The target was deoxyribose-phosphate aldolase from Staphylococcaceae, with this sequence: MNFEKYIDHTLLKPESTRAQIDNIIEEAKNYHFKSICVNPTHVAYAHEKLADSDVLVCTVIGFPLGANTPEVKAFETTNAIDNGADEIDMVINIGALKDGRYDDVQKDIEAVVKAAQGKTVKVIIETTLLTGDEKVKACELSKAAQATFVKTSTGFAGGGATVADVKLMKETVG

The starting design was a 63-residue minibinder: MKIELEGYNRIIDVDVAIKDNEKFEIKVELDSEYFTGDKKIDKKIVKAVVKGMKKFSKEINKN

Co-folded model of the target and the binder:
């Protein structure tokens, strides 16, 4: 298995420049990574610079808080796809999940999936903010909404993937 | 997931994406500051990340 092809090479700092985007593009090509992940304002530029490569462009939606309205998330998604994004990483509405407003959570994800026009959608559930039961529920709602992947963390909330969380998420979606 | 860069004394934190069919996708946030421009060092960083991903995949697939 070529594990490099499972790496999404990410630069999401708000101060990122095109020179820094150029660097991660060259790194992704040189080390044969699957994709780069950049903020939406960089998608069109990255798409143009990767036109001769199999490296994909991933961007983020409702990031990092998940607190944008479904209409705004759908618009961000349409805009990103129109600009050349290949993959979409959205953040679940964490507050709605904790409120038990499960239809709202699912509809939020569905709005992004529909706007993605068949492109890959990953749903970041932000595991460090969730109980075990909430992690299960987030994964179930993501699957019901026909998301492509569930993802552990944004990188902005102080934690990353754990073996326990990934096993739980895999068992849930599986 | 914490990945220690052997011989470099740095730790990289990564996120994991999961799809059914036992596939997973790793998001690696590598700030440009981690890559030095020295091919020997940068290649070691990639190898350490891959080694960490392999270990993590084995742990996830244990019964």

The site combined exposed backbone with hydrophobic patches. The binder's second strand made backbone hydrogen bonds with target Val150, Thr152 and Ala161, and its third strand paired with target Asp8. Its helix lay against target Phe3, Tyr6, Ile7, Val163 and Val166, while a loop reached target Glu27 and Tyr31.

All structures and effects on binding described here were computed, and none was tested by experiment. Each candidate was compared with the parent, the best design up to that point. Edits always refer to binder positions.

## Candidate 1: E59Q

E59Q, in the helix, left predicted binding unchanged and was not kept. Glutamine rested on target Val163 as glutamate had, and both it and binder Lys62 gained backbone hydrogen bonds to target Lys167. The negative charge appeared dispensable.

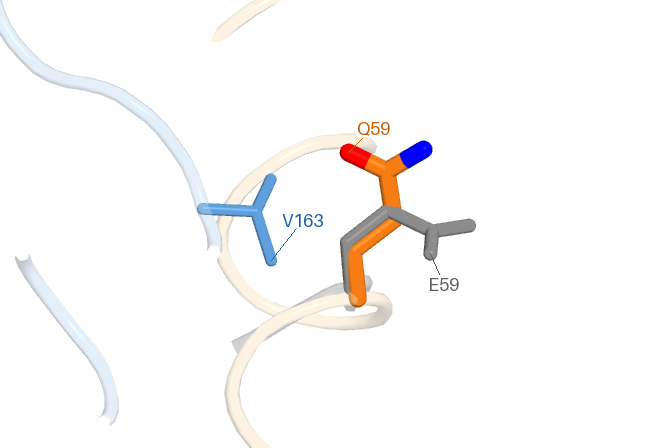
E59Q beside target Val163, with the old side chain in gray, the new one in orange and the target in blue. Throughout, dashed lines are the polar contacts of just the one model drawn; the text goes by what most predictions agree on, which may be fewer bonds.

## Candidate 2: A17L

The second-strand edit A17L was predicted to be neutral, so the parent stayed. Alanine had touched target Phe149 and Lys151, whereas leucine touched only Phe149. Nearby, binder Asp15 gained a salt bridge to target Lys122 and binder Val16 lost contact with target Val166, suggesting that gains and losses balanced.

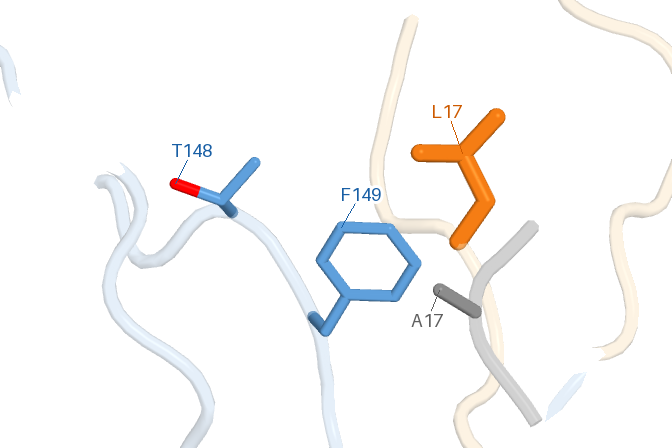
A17L near target Thr148 and Phe149, with the old binder laid onto the new pose.

## Candidate 3: A17T/F35Y

A17T/F35Y gave a poorer predicted binder and was discarded. In the parent, Ala17 met target Phe149 and Lys151, and the loop residue Phe35 met target Glu27 and Tyr31. The candidate could not be placed reliably on the target, so contacts offered no explanation and neither edit could be singled out.

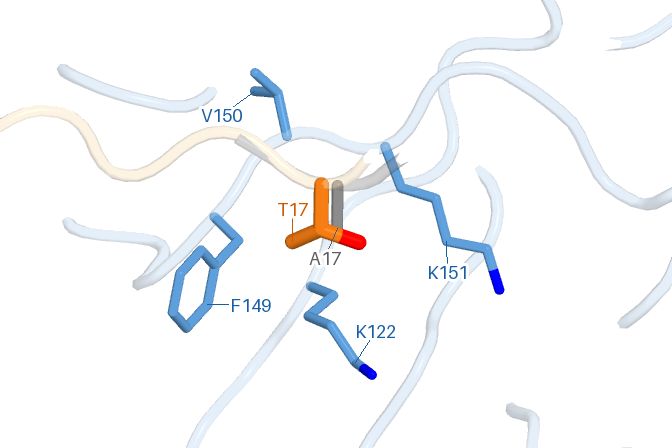
A17T with target Lys122, Phe149, Val150 and Lys151.

## Candidate 4: D13T/V16L

With D13T/V16L, both in the second strand, predicted binding was unchanged and the parent was retained. Asp13 had grazed target Gly159 and Gly160; threonine lay against target Ser153. Leu16 paired with target Val150 instead of Thr152 and reached target Met169 and Lys170. Binder Val14 took over the bond to Thr152, so the strand had apparently slid by two residues, a shift that keeps side chains on the same face.

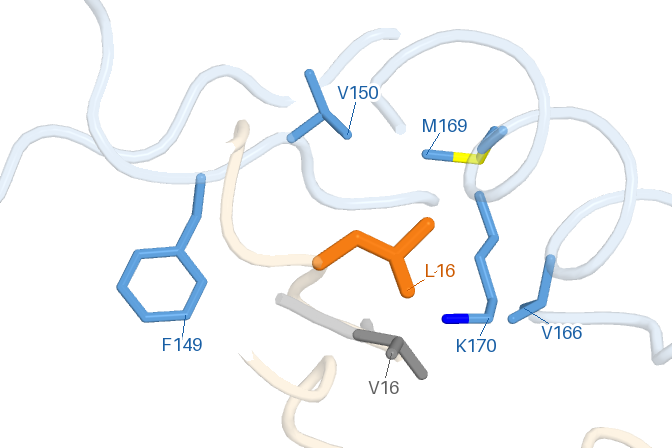
V16L among target Val150, Val166, Met169 and Lys170, with the old binder superposed on the new pose.

## Candidate 5: E29S

E29S, in the third strand, improved the modelled interface and was carried forward. Glutamate had leaned on target Thr10, whereas serine formed a hydrogen bond with target Lys151. Other contacts appeared, including binder Ser32 against target Ile24. A short polar side chain may have let the strand settle closer while still offering the lysine a partner.

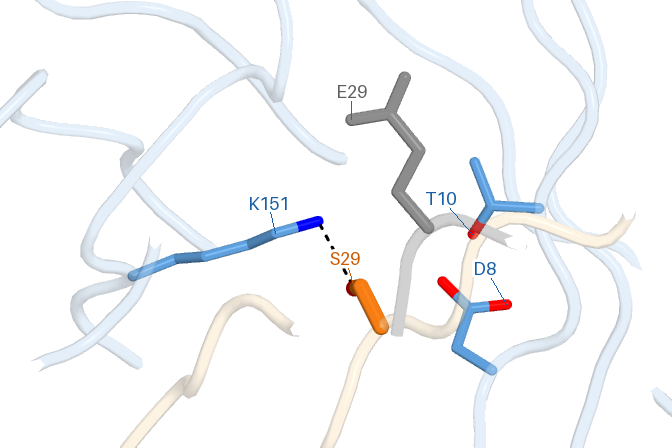
E29S with target Asp8, Thr10 and Lys151, the old binder overlaid on the new pose.

## Candidate 6: I18A

I18A, in the second strand, was computed to be unfavorable and was dropped. The backbone bond to target Val150 survived, but the side-chain packing against target Val150, Met169 and Lys170 disappeared. Strand pairing alone seemed unable to replace the nonpolar surface that isoleucine had buried.

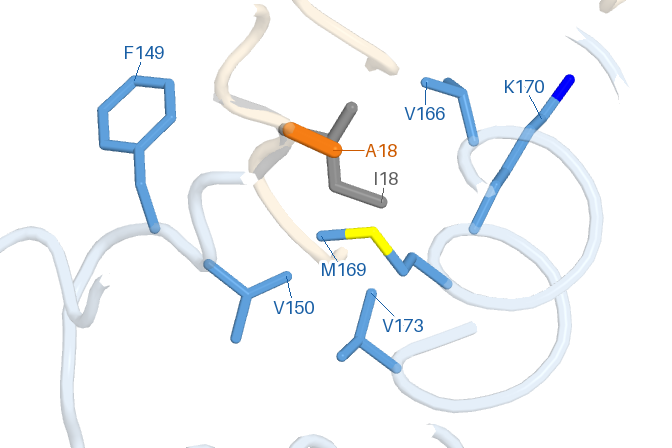
I18A facing target Val150, Val166, Met169 and Lys170.

## Candidate 7: D13E

D13E made no appreciable difference to predicted binding and was not adopted. In this parent, Asp13 formed a hydrogen bond with the backbone of target Gly160. The longer glutamate only brushed that glycine and its neighbor Gly159, which suggested that the bond had contributed little.

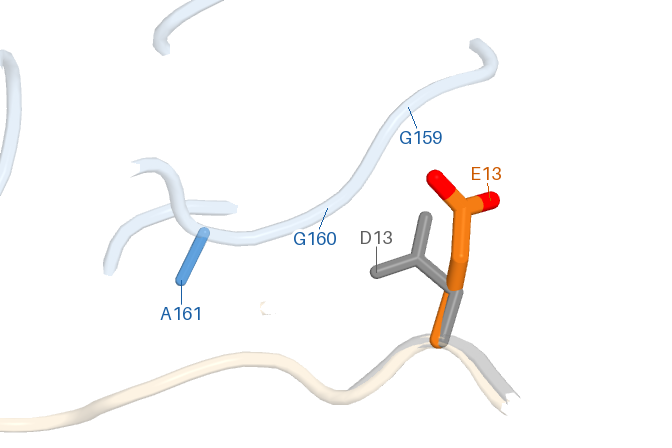
D13E next to target Gly159, Gly160 and Ala161.

## Candidate 8: D20F

D20F, in the loop after the second strand, produced a better predicted binder, which became the parent. Aspartate had formed a salt bridge with target Lys143 and touched target Val173 and Gly174. Phenylalanine nestled among target Ser142, Lys143, Ala147, Thr148, Phe149, Val150 and Val173, and its backbone paired with Thr148. Burying a ring in this largely nonpolar pocket probably outweighed the lost charge pair.

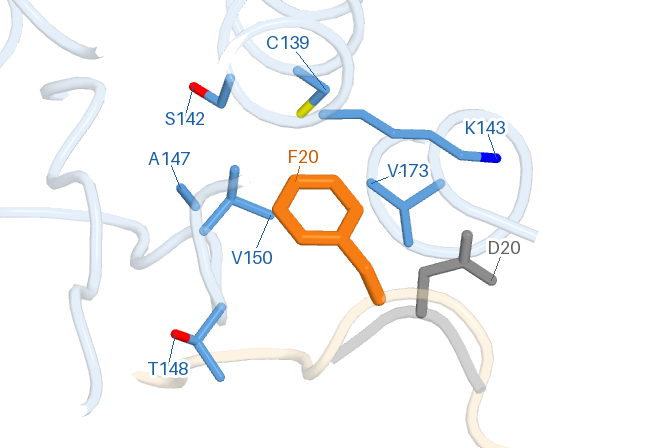
D20F among target Ser142, Lys143, Ala147, Thr148, Val150 and Val173.

## Candidate 9: K27E

The third-strand charge reversal K27E was predicted to be beneficial and was kept. Lysine had formed a salt bridge with target Glu87 but sat near target Lys122. Glutamate bridged to target Lys34 and Lys122 while preserving the packing against target Tyr6 and Phe149. Although it now faced a like charge in Glu87, the lysines apparently made this spot better suited to an acid.

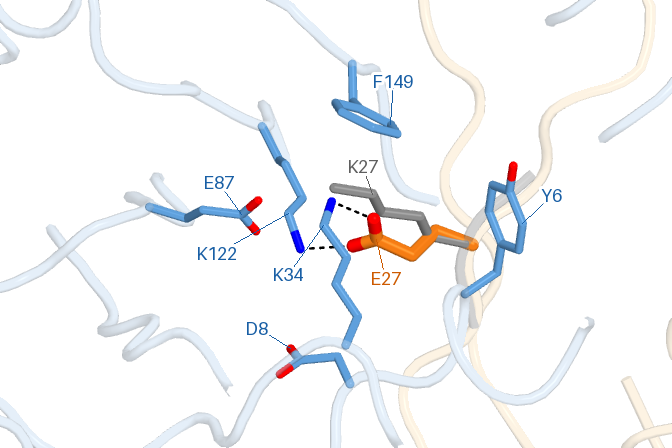
K27E with target Tyr6, Lys34, Glu87, Lys122 and Phe149.

## Candidate 10: K43E/M53V

The helix edits K43E/M53V reduced predicted binding and were set aside. Glu43 made fuller contact with target Tyr31 than lysine had. Met53, however, had spanned target Phe3, Tyr6 and Ile7, and valine reached only Tyr6. Valine is shorter and less suited to helices, making it a plausible cause, but the edits were not separated.

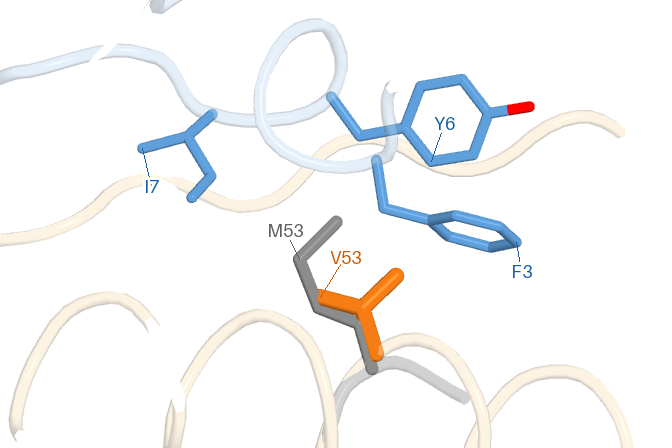
M53V opposite target Phe3, Tyr6 and Ile7.

## Candidate 11: N21W/F35W

With the loop edits N21W/F35W, the modelled interface deteriorated sharply, and the parent stood. Trp21 lay on target Lys143, which asparagine had hardly reached. Trp35 kept phenylalanine's contacts with target His9, Glu27, Tyr31 and Phe33 and added a hydrogen bond to that glutamate. Binder Ser32 lost its packing against target His9 and Ile24. The added bulk may have disturbed the fit, although the contacts did not explain so large a loss or identify the responsible edit.

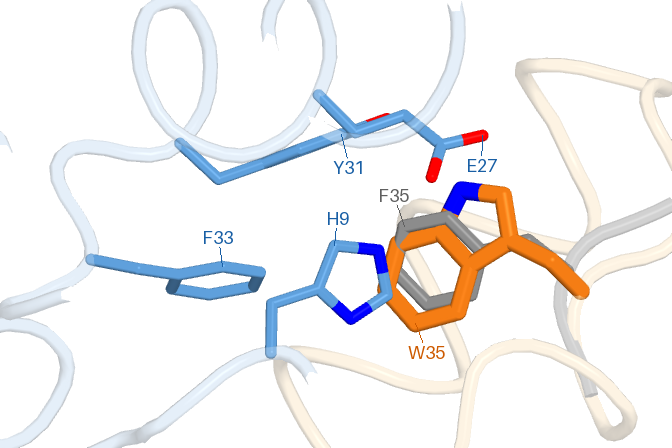
F35W with target His9, Glu27, Tyr31 and Phe33.

## Candidate 12: V16S

V16S was predicted to be deleterious and was not retained. Serine preserved the second strand's hydrogen bonds to target Thr152 but lost valine's packing against target Ala161 and Val166. Since leucine had been tolerated alongside D13T, albeit with a shifted strand, nonpolar character seemed to matter here.

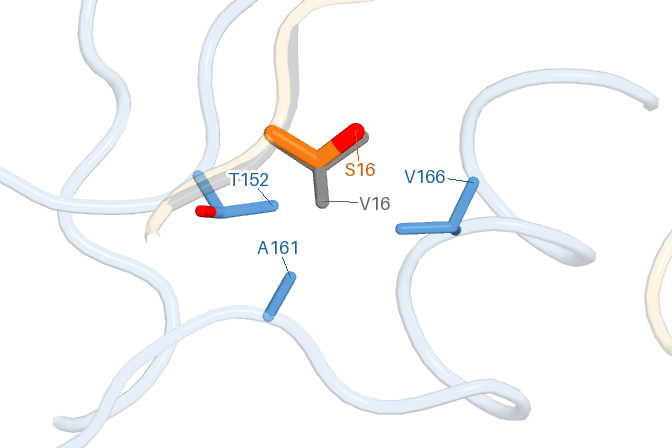
V16S beside target Thr152, Ala161 and Val166.

## Candidate 13: K19N

Predicted binding stayed level with K19N, and the parent remained. Lysine, at the end of the second strand, had lain across target Thr148 and Phe149; asparagine kept only Phe149. Hydrogen bonds gained elsewhere along the strand brought no net advantage.

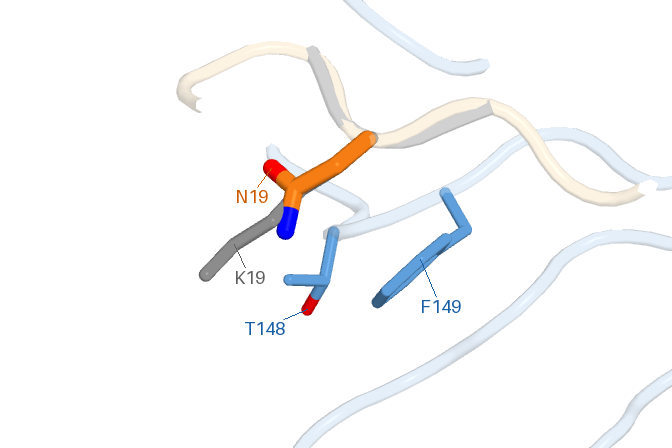
K19N near target Thr148 and Phe149.

## Candidate 14: F35N

F35N yielded a much poorer predicted binder and was rejected. The phenyl ring had contacted target His9, Glu27, Tyr31 and Phe33. Asparagine retained only the glutamate, with which it formed a hydrogen bond. That polar link was apparently a poor substitute for packing in an aromatic cluster.

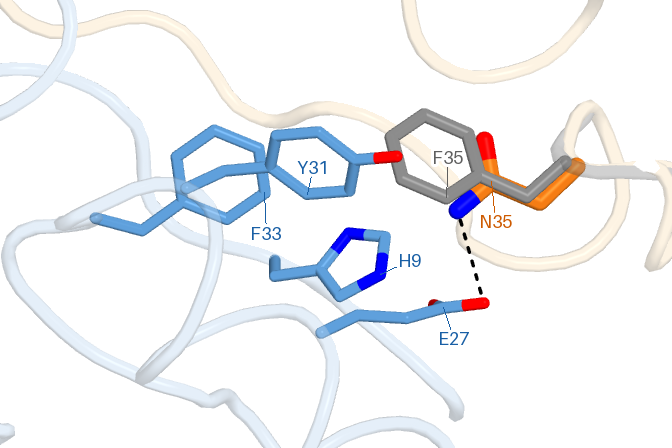
F35N facing target His9, Glu27, Tyr31 and Phe33.

## Candidate 15: E25P/F56L

E25P/F56L was computed to be favorable and became the parent. In the loop before the third strand, Glu25 had touched target Tyr6, whereas proline touched target Lys170; neighboring binder Phe24 gained contacts with target Met1 and Phe3. In the helix, Leu56 kept phenylalanine's contacts with target Val163 and Val166 but gave up Thr162. Proline may have restrained the loop usefully, or leucine may have fitted better, but neither was tried alone.

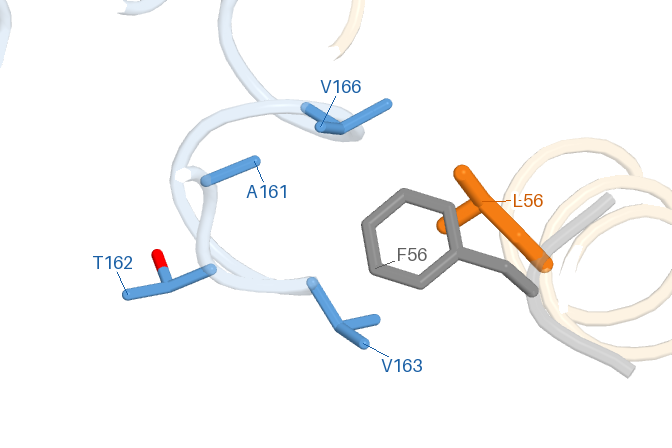
F56L with target Ala161, Thr162, Val163 and Val166.

## Candidate 16: F35Y

F35Y on its own reduced predicted binding, so phenylalanine stayed. Tyrosine met the same target residues, His9, Glu27, Tyr31 and Phe33. Binder Lys43 lost contact with target Tyr31, but the contacts gave no clear explanation. One possibility was that the added hydroxyl was costly to accommodate in a snug site.

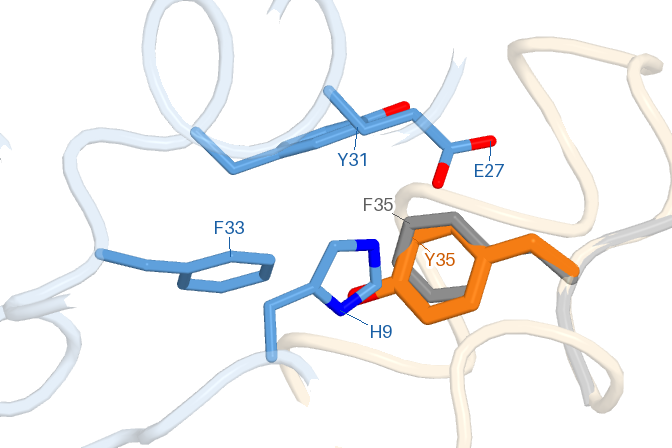
F35Y among target His9, Glu27, Tyr31 and Phe33.

## Candidate 17: K19R

K19R was computed to be neutral and was not carried forward. Arginine covered target Thr148 and Phe149 as lysine had, while bringing its positive charge near target Lys34. Together with K19N, this suggested a tolerant position. The contact between binder Lys43 and target Tyr31 vanished here too, making it an unlikely explanation for the F35Y result.

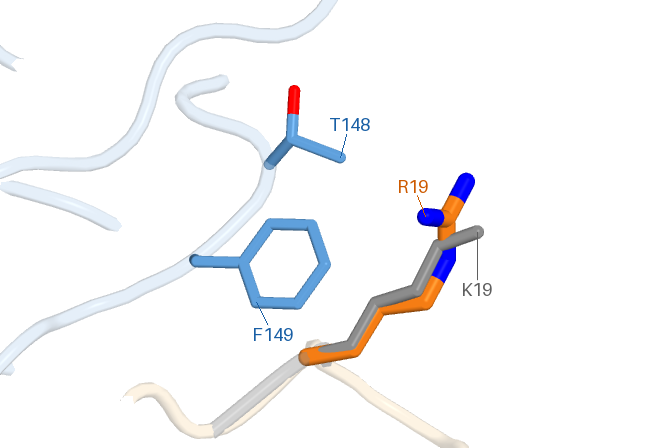
K19R beside target Thr148 and Phe149.

## Candidate 18: I60E

The modelled interface deteriorated with the helix edit I60E, which was discarded. Isoleucine had rested against target Val166 and Lys167. Glutamate instead touched target Lys170 without forming a salt bridge, and binder Glu59 lost contact with target Val163. Despite the nearby lysines, this position seemed to need hydrophobic packing more than a complementary charge.

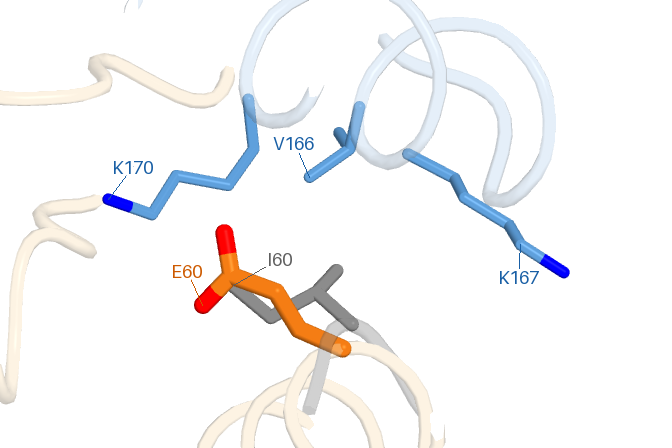
I60E with target Val166, Lys167 and Lys170.

## Candidate 19: E33W

The loop edit E33W left predicted binding about the same and was not kept. Glutamate had contacted target Leu11 and formed a salt bridge with target Lys13. Tryptophan simply lay against that lysine. Either the salt bridge mattered little or the ring's packing compensated for it.

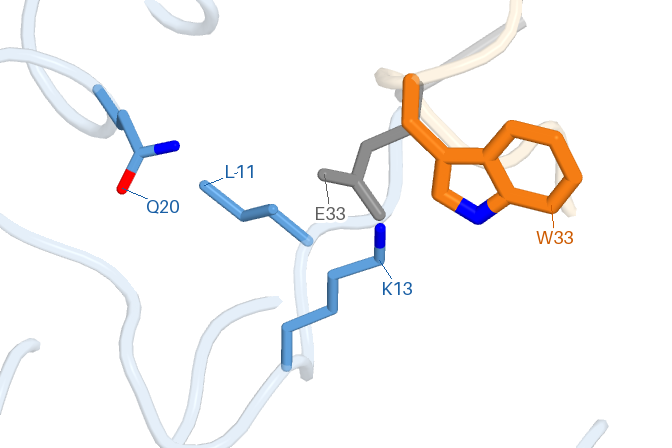
E33W near target Leu11, Lys13 and Gln20.

## The resulting design

The best design was candidate 15, which carried D20F/E25P/K27E/E29S/F56L. It was a far better predicted binder than the start, and its interface was modelled with confidence.

Its sequence was: MKIELEGYNRIIDVDVAIKFNEKFPIEVSLDSEYFTGDKKIDKKIVKAVVKGMKKLSKEINKN

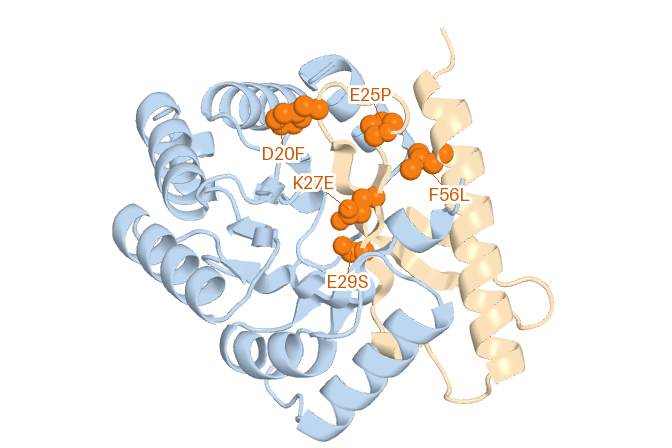
The whole final complex, with the target in pale blue, the binder in pale orange and the side chains that differ from the start as orange spheres.

## What the predictions favored

The predictions favored a binder whose second strand paired with target Val150 and Thr152 and whose third strand paired with target Tyr6, Asp8 and Thr10. Hydrophobic side chains reinforced this framework. Binder Val16, Ile18 and Ile60 supplied aliphatic packing around target Val166, and binder Phe20 filled the pocket beside target Val150 and Val173. At binder position 35, phenylalanine suited the target's aromatic cluster best among the residues tried. Binder Pro25, Met53 and Leu56 were supported only by paired edits.

Among polar residues, the models preferred an acid at binder position 27, facing target Lys34 and Lys122, and a small hydrogen-bonding side chain at position 29, facing target Lys151. Binder positions 13, 19, 33 and 59 tolerated the substitutions tried. The predictions argued against trimming Ile18, putting polar or charged groups at positions 16 and 60, or replacing Phe35, even when the replacement offered a new hydrogen bond.